# Side-chain replacements in a minibinder against a Williamsia peptidase

The target is a peptidase from Williamsia: MRLFLTCLGVDGHDDLLVSVTGRGATIGVVLNAIDDRPSDRALAGEIEHGEMTRLGLRPVEIDLREPADVARLATVDAIWVRGGNTFALRSAMAAHGADTVIARRIGDGSLGYAGYSAGAAVLAPDITVVAAVDDPSVVAAPIMSGLGVLDRPLIPHVDGTYAEGAACTELSRRLSSEGVSHHALRDGEALVTLGGHLRRVAGR

The starting minibinder is: FFSYEHMPELIRRQFAGLIPDMPEEKQPNARRQFDEHMAKFEEKFAKESDEAKILELLKDLRAKGKAIVNQ

This is the structural model for those sequences.
């Protein structure tokens, strides 16, 4: 499996992202973590497409709410999954079976998965603990299971200075005090694999 | 995990990453111009709480960055 997981975009790990996605790859940009904020979508999309273009990739939007777009998940080389609300993202992944396709293609190595914040956290076996930071009520029937690609929760933004950093830090401390194994990912760090064990890469 | 605080930093990193790809002689002026636009943006952003106006400030900042790297 090929994974690139961060807190805040690519954050200077350009070469590692390209290693996971493939040089010149067609990359599906997934913005569904912001489905609860439709006014932000156009600008968010421009930022994410601009980043993928800067890295020499060929971005196309994959809107998980659209069955025709979900059909494209069978053939793209990689996806870039934006942060936002983890429950909004998870719900969109279920709507037309994208979750099953993504998990299968990660498992067989045919898809490079890159994601940050909610786009990383959604790979956990269970995302119930993320309700401490993201509001699950943005969707009518929130799904508490993750994609199960990771064997434990991933909590992004630990020790972060942005608005969610304090809540994410407190969540990670609570999980540790309860003996719950998890990935505590700091802004600037990356969790990466090209087919072996996940490796933590230090910030700049 | 979403904050408007993230968008200015994502925009800043994007154009900071594009400036080194410009002709070397243009890079110092491009950095100076972008830093000036960032400073003006940050001053307005600190005073603004209306989401629609914040989005317009962010769009303007991005447009100015695009103009700089395409000169």
């Amino acid at each position: 499996m090929r994974l690139f997981l961060t807190c805040l975009g690519v954050d200077g790990h350009d070469d590692l992202l390209v290693s996971v996605t493939g040089r010149g790859a067609t990359i599906g940009v997934v913005l569904n973590a912001i489905d609860d904020r439709p006014s932000d979508r156009a600008l968010a999309g421009e930022i994410e497409h601009g980043e993928m273009t800067r890295l020499g990739l060929r971005p196309v939007e994959i809107d998980l709410r659209e069955p025709a777009d979900v059909a494209r998940l069978a053939t793209v080389d990689a996806i870039w999954v934006r942060g936002g609300n983890t429950f909004a993202l998870r719900s969109a992944m279920a709507a037309h079976g994208a979750d099953t396709v993504i998990a299968r293609r990660i498992g067989d190595g045919s898809l490079g998965y890159a994601g940050y914040s909610a786009g990383a956290a959604v790979l956990a076996p269970d995302i119930t603990v993320v309700a401490a930071v993201d509001d699950p009520s943005v969707v009518a029937a929130p799904i508490m299971s993750g994609l199960g690609v990771l064997d434990r929760p991933l909590i992004p933004h630990v020790d972060g200075t942005y608005a969610e950093g304090a809540a994410c830090t407190e969540l990670s401390r609570r999980l540790s005090s309860e003996g719950v194994s998890h990935h505590a990912l700091r802004d600037g760090e990356a969790l990466v694999t090209l087919g072996g064990h996940l490796r933590r890469v230090a910030g700049r | 995990f979403f904050s408007y605080e993230h968008m200015p930093e994502l925009i800043r990193r994007q154009f900071a990453g594009l400036i080194p790809d410009m002709p070397e002689e243009k890079q110092p002026n491009a950095r100076r111009q972008f830093d000036e636009h960032m400073a003006k943006f940050e001053e307005k952003f600190a005073k603004e709480s209306d989401e629609a106006k914040i989005l317009e400030l962010l769009k303007d900042l991005r447009a100015k960055g695009k103009a700089i790297v395409n000169q």

Every structure and binding effect described here is computed, and none is measured.

## 1. Q14L

Q: What happens when leucine replaces Q14 in the binder's first helix?

A: Computed binding goes down sharply. Q14 hydrogen-bonds to the backbone of target I47 and rests against target G50 and E51. Leucine cannot make that bond, which may explain the loss, but the variant has no reliable modelled complex to inspect.

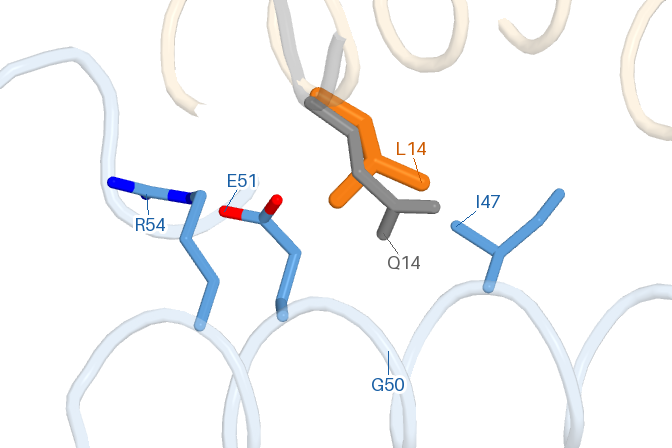
Q14L overlaid on the parent's pose, with the old side chain gray, the new one orange, and target I47, G50, E51 and R54 blue. These views use one predicted model apiece and draw its polar contacts as dashes; some don't hold up in repeat predictions, and the text doesn't count them.

## 2. F1Y

Q: F1Y adds a hydroxyl to the ring that begins the binder's N-terminal loop. Does it matter?

A: The variant is a far better predicted binder and becomes the parent sequence. Both residues hydrogen-bond through their backbone to target G84 and D134. F1 touches a broad patch including target V133, P156 and H157, whereas Y1 leans on target V133 and E164. Binder Y4 gains a hydrogen bond to target R37, but the contacts do not clearly explain so large a gain.

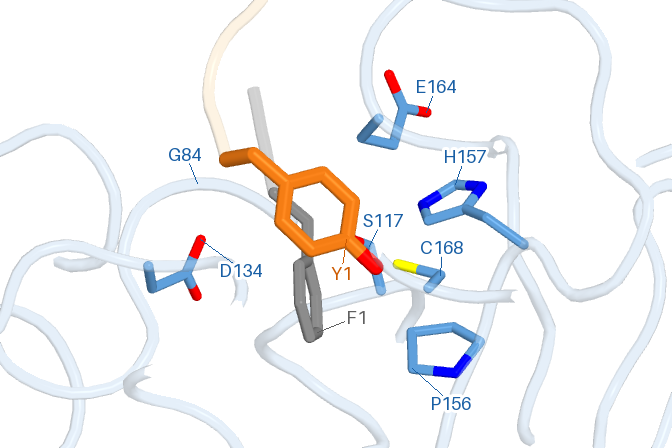
F1Y with target G84, S117, D134, H157 and E164.

## 3. H6K

Q: How does lysine fare in place of H6, in the binder's first helix?

A: It ranks far worse. H6 lies against target L8 and Y162 and hydrogen-bonds to target E164. K6 forms a salt bridge with E164 and a hydrogen bond to target H157, but leaves Y162. Those bonds may not repay the cost of placing a charge among partly nonpolar neighbors.

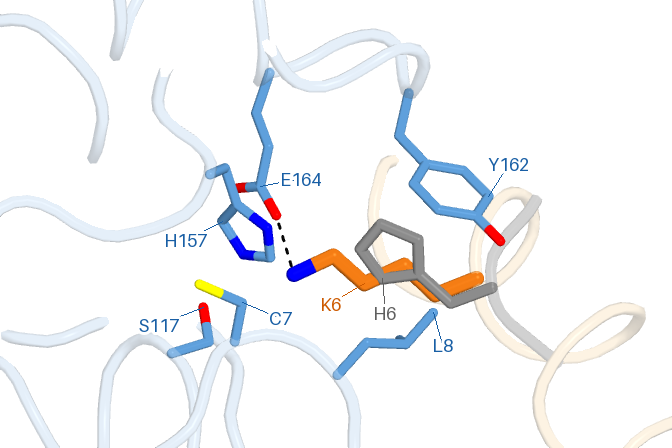
H6K with target L8, H157, Y162 and E164.

## 4. Y1M

Q: Y1M trades the binder's terminal ring for a flexible chain. What follows?

A: M1 makes a poorer predicted binder. It keeps the backbone bonds to target G84 and D134 and additionally reaches target P156, H157 and C168. Meanwhile, binder F2 loses touch with target D40, and binder M7 with target A44. An aromatic ring may seat this end of the binder better.

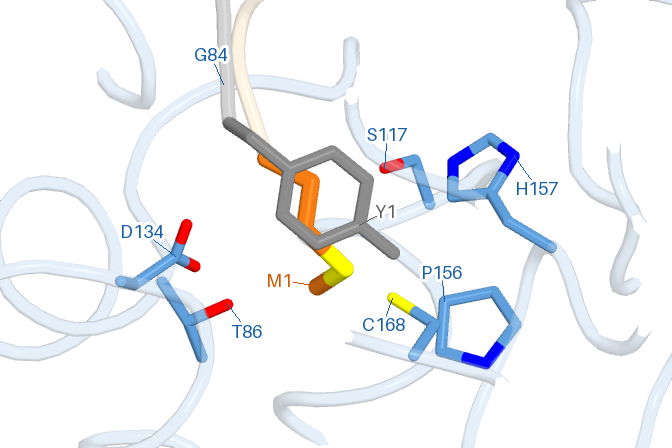
Y1M with target G84, D134, P156, H157 and C168.

## 5. F2D

Q: What does a negative charge do at the next loop position, with F2D?

A: The calculation strongly disfavors it. F2 nestles against target I34, R37 and D40. D2 exchanges that packing for salt bridges with target R37 and R82, and binder Y4 loses its bond to R37. The ring's fit appears to be worth more than charge pairing, which requires stripping water from both partners.

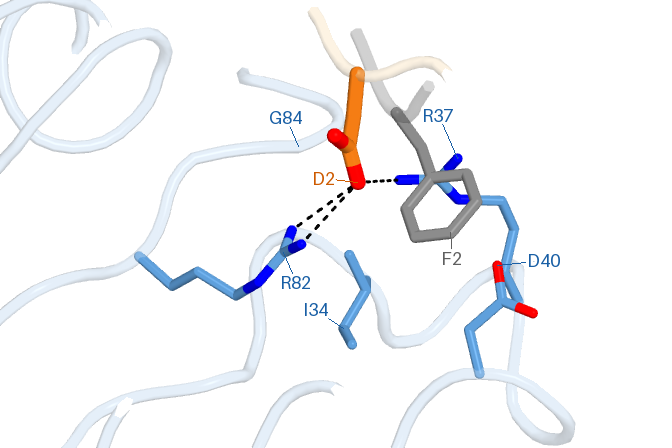
F2D with target I34, R37, D40 and R82.

## 6. M7Q

Q: M7Q puts a polar side chain of similar size into the binder's first helix. How does it rank?

A: It ranks far below the parent sequence. M7 covers target A44 and I47, nonpolar residues on a helix. The Q7 variant cannot be placed on the target with confidence, plausibly because this surface offers an amide little to bond with.

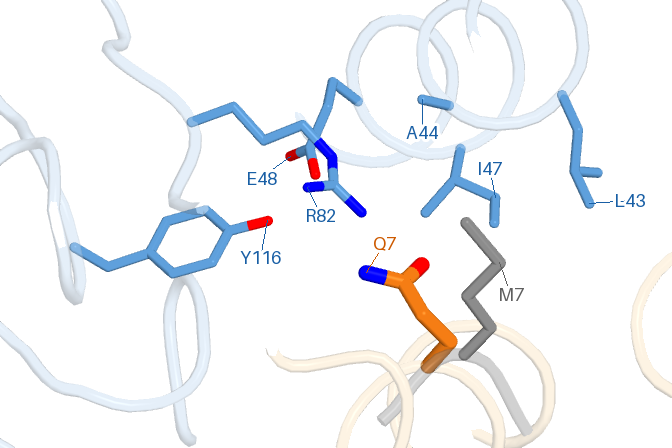
M7Q with target L43, A44 and I47.

## 7. Y1R

Q: Suppose the binder begins with arginine, through Y1R. What then?

A: Computed binding goes down. R1 only grazes target R37, giving up the backbone bonds to target G84 and D134 and the packing on target V133 and E164. Binder F2 also shifts, to target G84 and E164, which suggests that the loop sits differently.

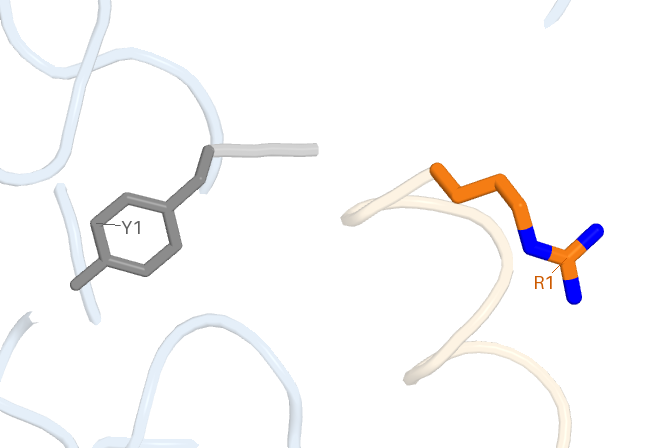
Y1R, with the parent binder overlaid on the variant's pose.

## 8. H6M

Q: What is the effect of methionine at binder position 6?

A: H6M ranks about the same, and the parent sequence keeps histidine. M6 loses the hydrogen bond to target E164 but still touches it, along with target L8 and Y162. The bond therefore seems dispensable when an uncharged side chain preserves the packing.

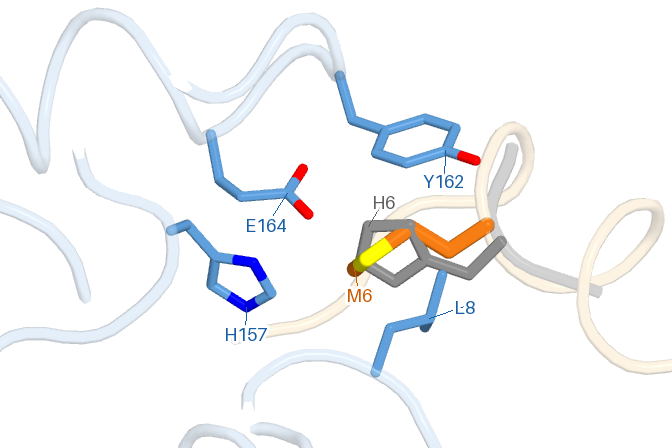
H6M with target L8, H157, Y162 and E164.

## 9. R13Y

Q: Farther along the binder's first helix, how does R13Y compare?

A: It is a much poorer predicted binder. R13 forms a salt bridge with target D11 and a hydrogen bond to the backbone of target L8. Tyrosine lacks the charge and probably cannot grip this loop in the same way, although the variant's pose is too uncertain to tell.

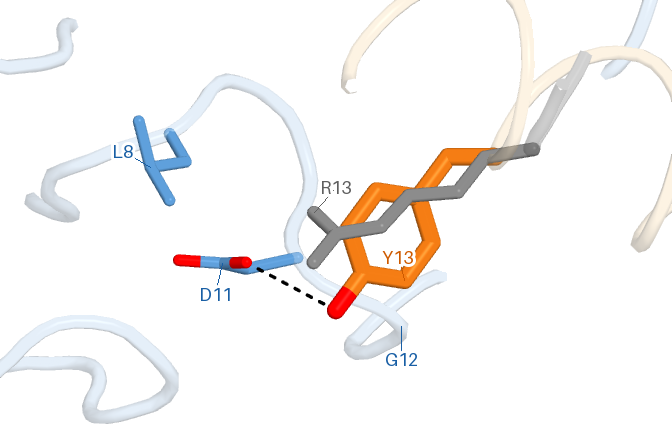
R13Y with target L8, D11 and G12.

## 10. Q14H

Q: Back at binder position 14, what does histidine do?

A: Q14H is favored by the calculation and joins F1Y in the parent sequence. Like the glutamine in its parent, H14 sits against target G50 and E51 and hydrogen-bonds to the latter. The bond to the backbone of target I47 disappears, so its loss alone is unlikely to explain the leucine result. A flat ring that remains polar may fit this helix face better.

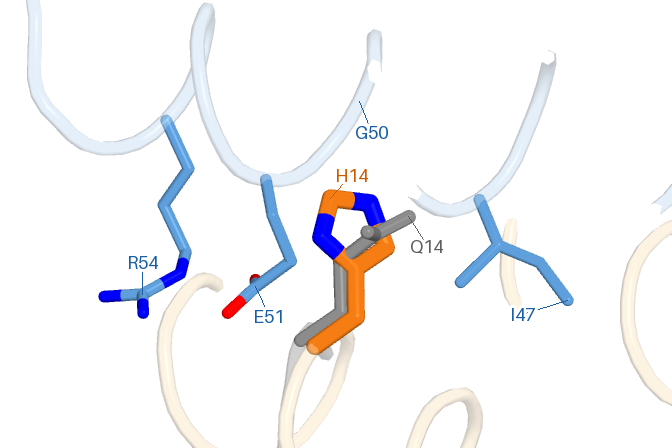
Q14H with target I47, G50, E51 and R54.

## 11. Y1F

Q: With binder H14 in place, what happens when Y1F restores the original ring?

A: Computed binding is essentially unchanged, and Y1 stays. F1 regains its broad patch, including target A118, V133 and P156, and keeps the backbone bonds to target G84 and D134. The contacts do not explain why the earlier gap has closed. A replacement's value may depend on the rest of the sequence.

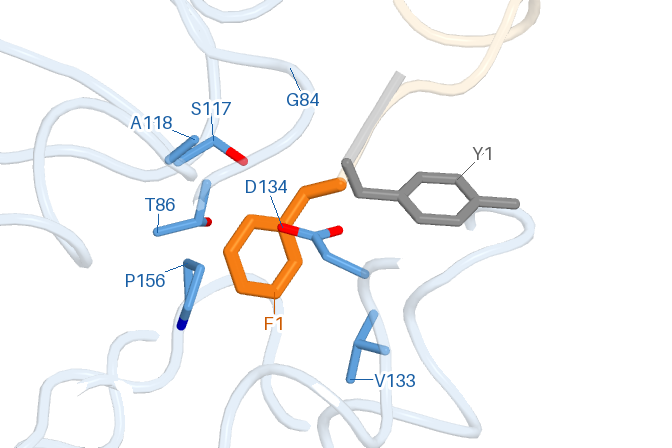
Y1F with target G84, A118, V133, D134 and P156.

## 12. H6W

Q: H6W brings a larger ring to the binder's first helix. Where does it rank?

A: It comes out about level and is not carried forward. W6 retains histidine's contacts with target L8, Y162 and E164 and extends to target R82 and Y116. The site evidently has room, but filling it brings no clear predicted benefit.

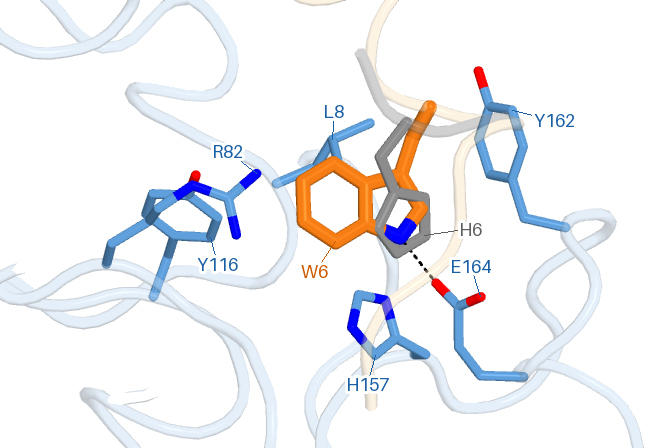
H6W with target L8, R82, Y116, Y162 and E164.

## 13. D21M

Q: What comes of removing a charge late in the binder's first helix, with D21M?

A: The ranking hardly moves, so D21 remains. Aspartate has no lasting contact with the target, and methionine merely brushes target R54. This position seems too peripheral for the replacement to matter.

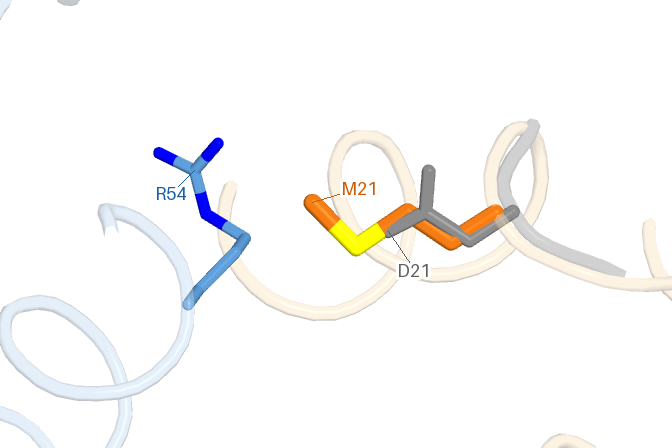
D21M with target R54.

## 14. E51Y

Q: In the binder's third helix, how does E51Y fare?

A: Computed binding drops steeply. Binder E51 forms a salt bridge with target R37, while Y51 hydrogen-bonds to target D40 instead. Binder Y4 also loses its bond to R37, and binder F2 parts from target I34 and D40. The salt bridge may organize this whole cluster.

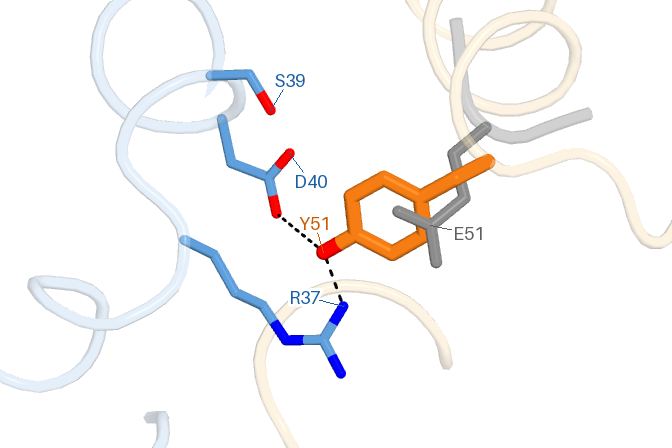
Binder E51Y with target R37, S39 and D40.

## 15. I11R

Q: What if arginine replaces I11, midway along the binder's first helix?

A: The variant ranks far worse. I11 makes a hydrophobic contact with target I47, and with R11 no dependable bound arrangement emerges. A long, charged side chain probably suits that nonpolar spot poorly.

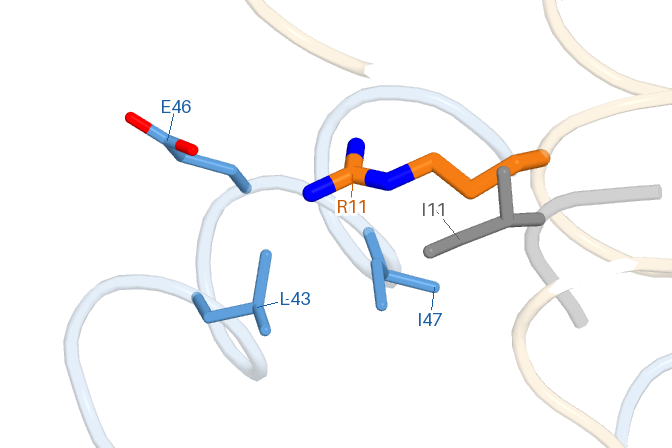
I11R with target L43, E46 and I47.

## 16. R62Y

Q: R62Y exchanges a charge for a ring in the binder's third helix. What is the result?

A: Computed binding goes up, and the replacement is kept. R62 touches target E46 and forms a salt bridge with it. Y62 hydrogen-bonds to that residue's backbone and spreads across target L43, E46 and I47, while binder K66 takes over the salt bridge. The gain plausibly comes from covering more nonpolar surface while preserving the charge pairing.

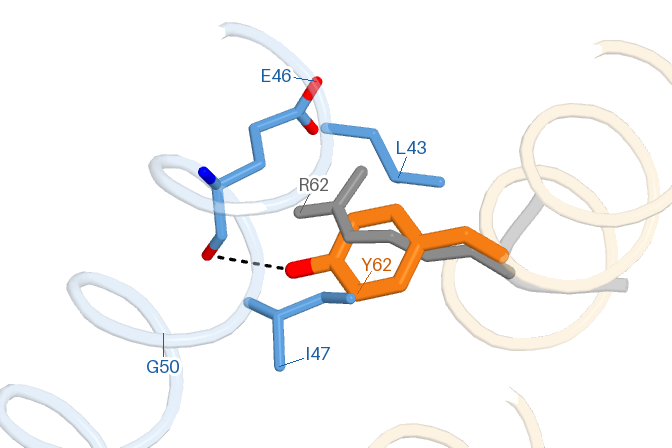
R62Y with target L43, E46, I47 and G50.

## What this target wants from a binder

The best design carries F1Y, Q14H and R62Y and is a far better predicted binder than the start. Its sequence is: YFSYEHMPELIRRHFAGLIPDMPEEKQPNARRQFDEHMAKFEEKFAKESDEAKILELLKDLYAKGKAIVNQ

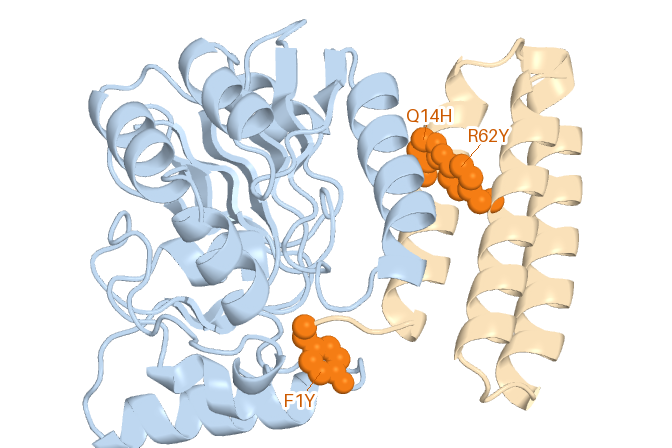
The whole final complex, with the target pale blue, the binder pale orange, and the side chains from F1Y, Q14H and R62Y as orange spheres.

In the binder's opening loop, the predictions favor an aromatic residue at position 1, its backbone bonded to target G84 and D134. Tyrosine leads in the starting background, and phenylalanine matches it once H14 is present. Around target R37, they favor keeping the ring of binder F2 and the negative charge of binder E51.

Along the target helix bearing L43, A44 and I47, the calculation prefers hydrophobic cover from binder M7, I11 and Y62. Beside that patch, it favors a polar histidine at binder position 14, facing target E51, and arginine at 13, facing target D11. Binder position 6 accepts histidine, methionine or tryptophan, and position 21 accepts aspartate or methionine.

The predictions disfavor methionine or arginine at binder position 1, aspartate at 2, lysine at 6, glutamine at 7, arginine at 11, leucine at 14, and tyrosine at 13 or 51. Every charge introduced at a packing position lowers computed binding, even when it forms a new salt bridge.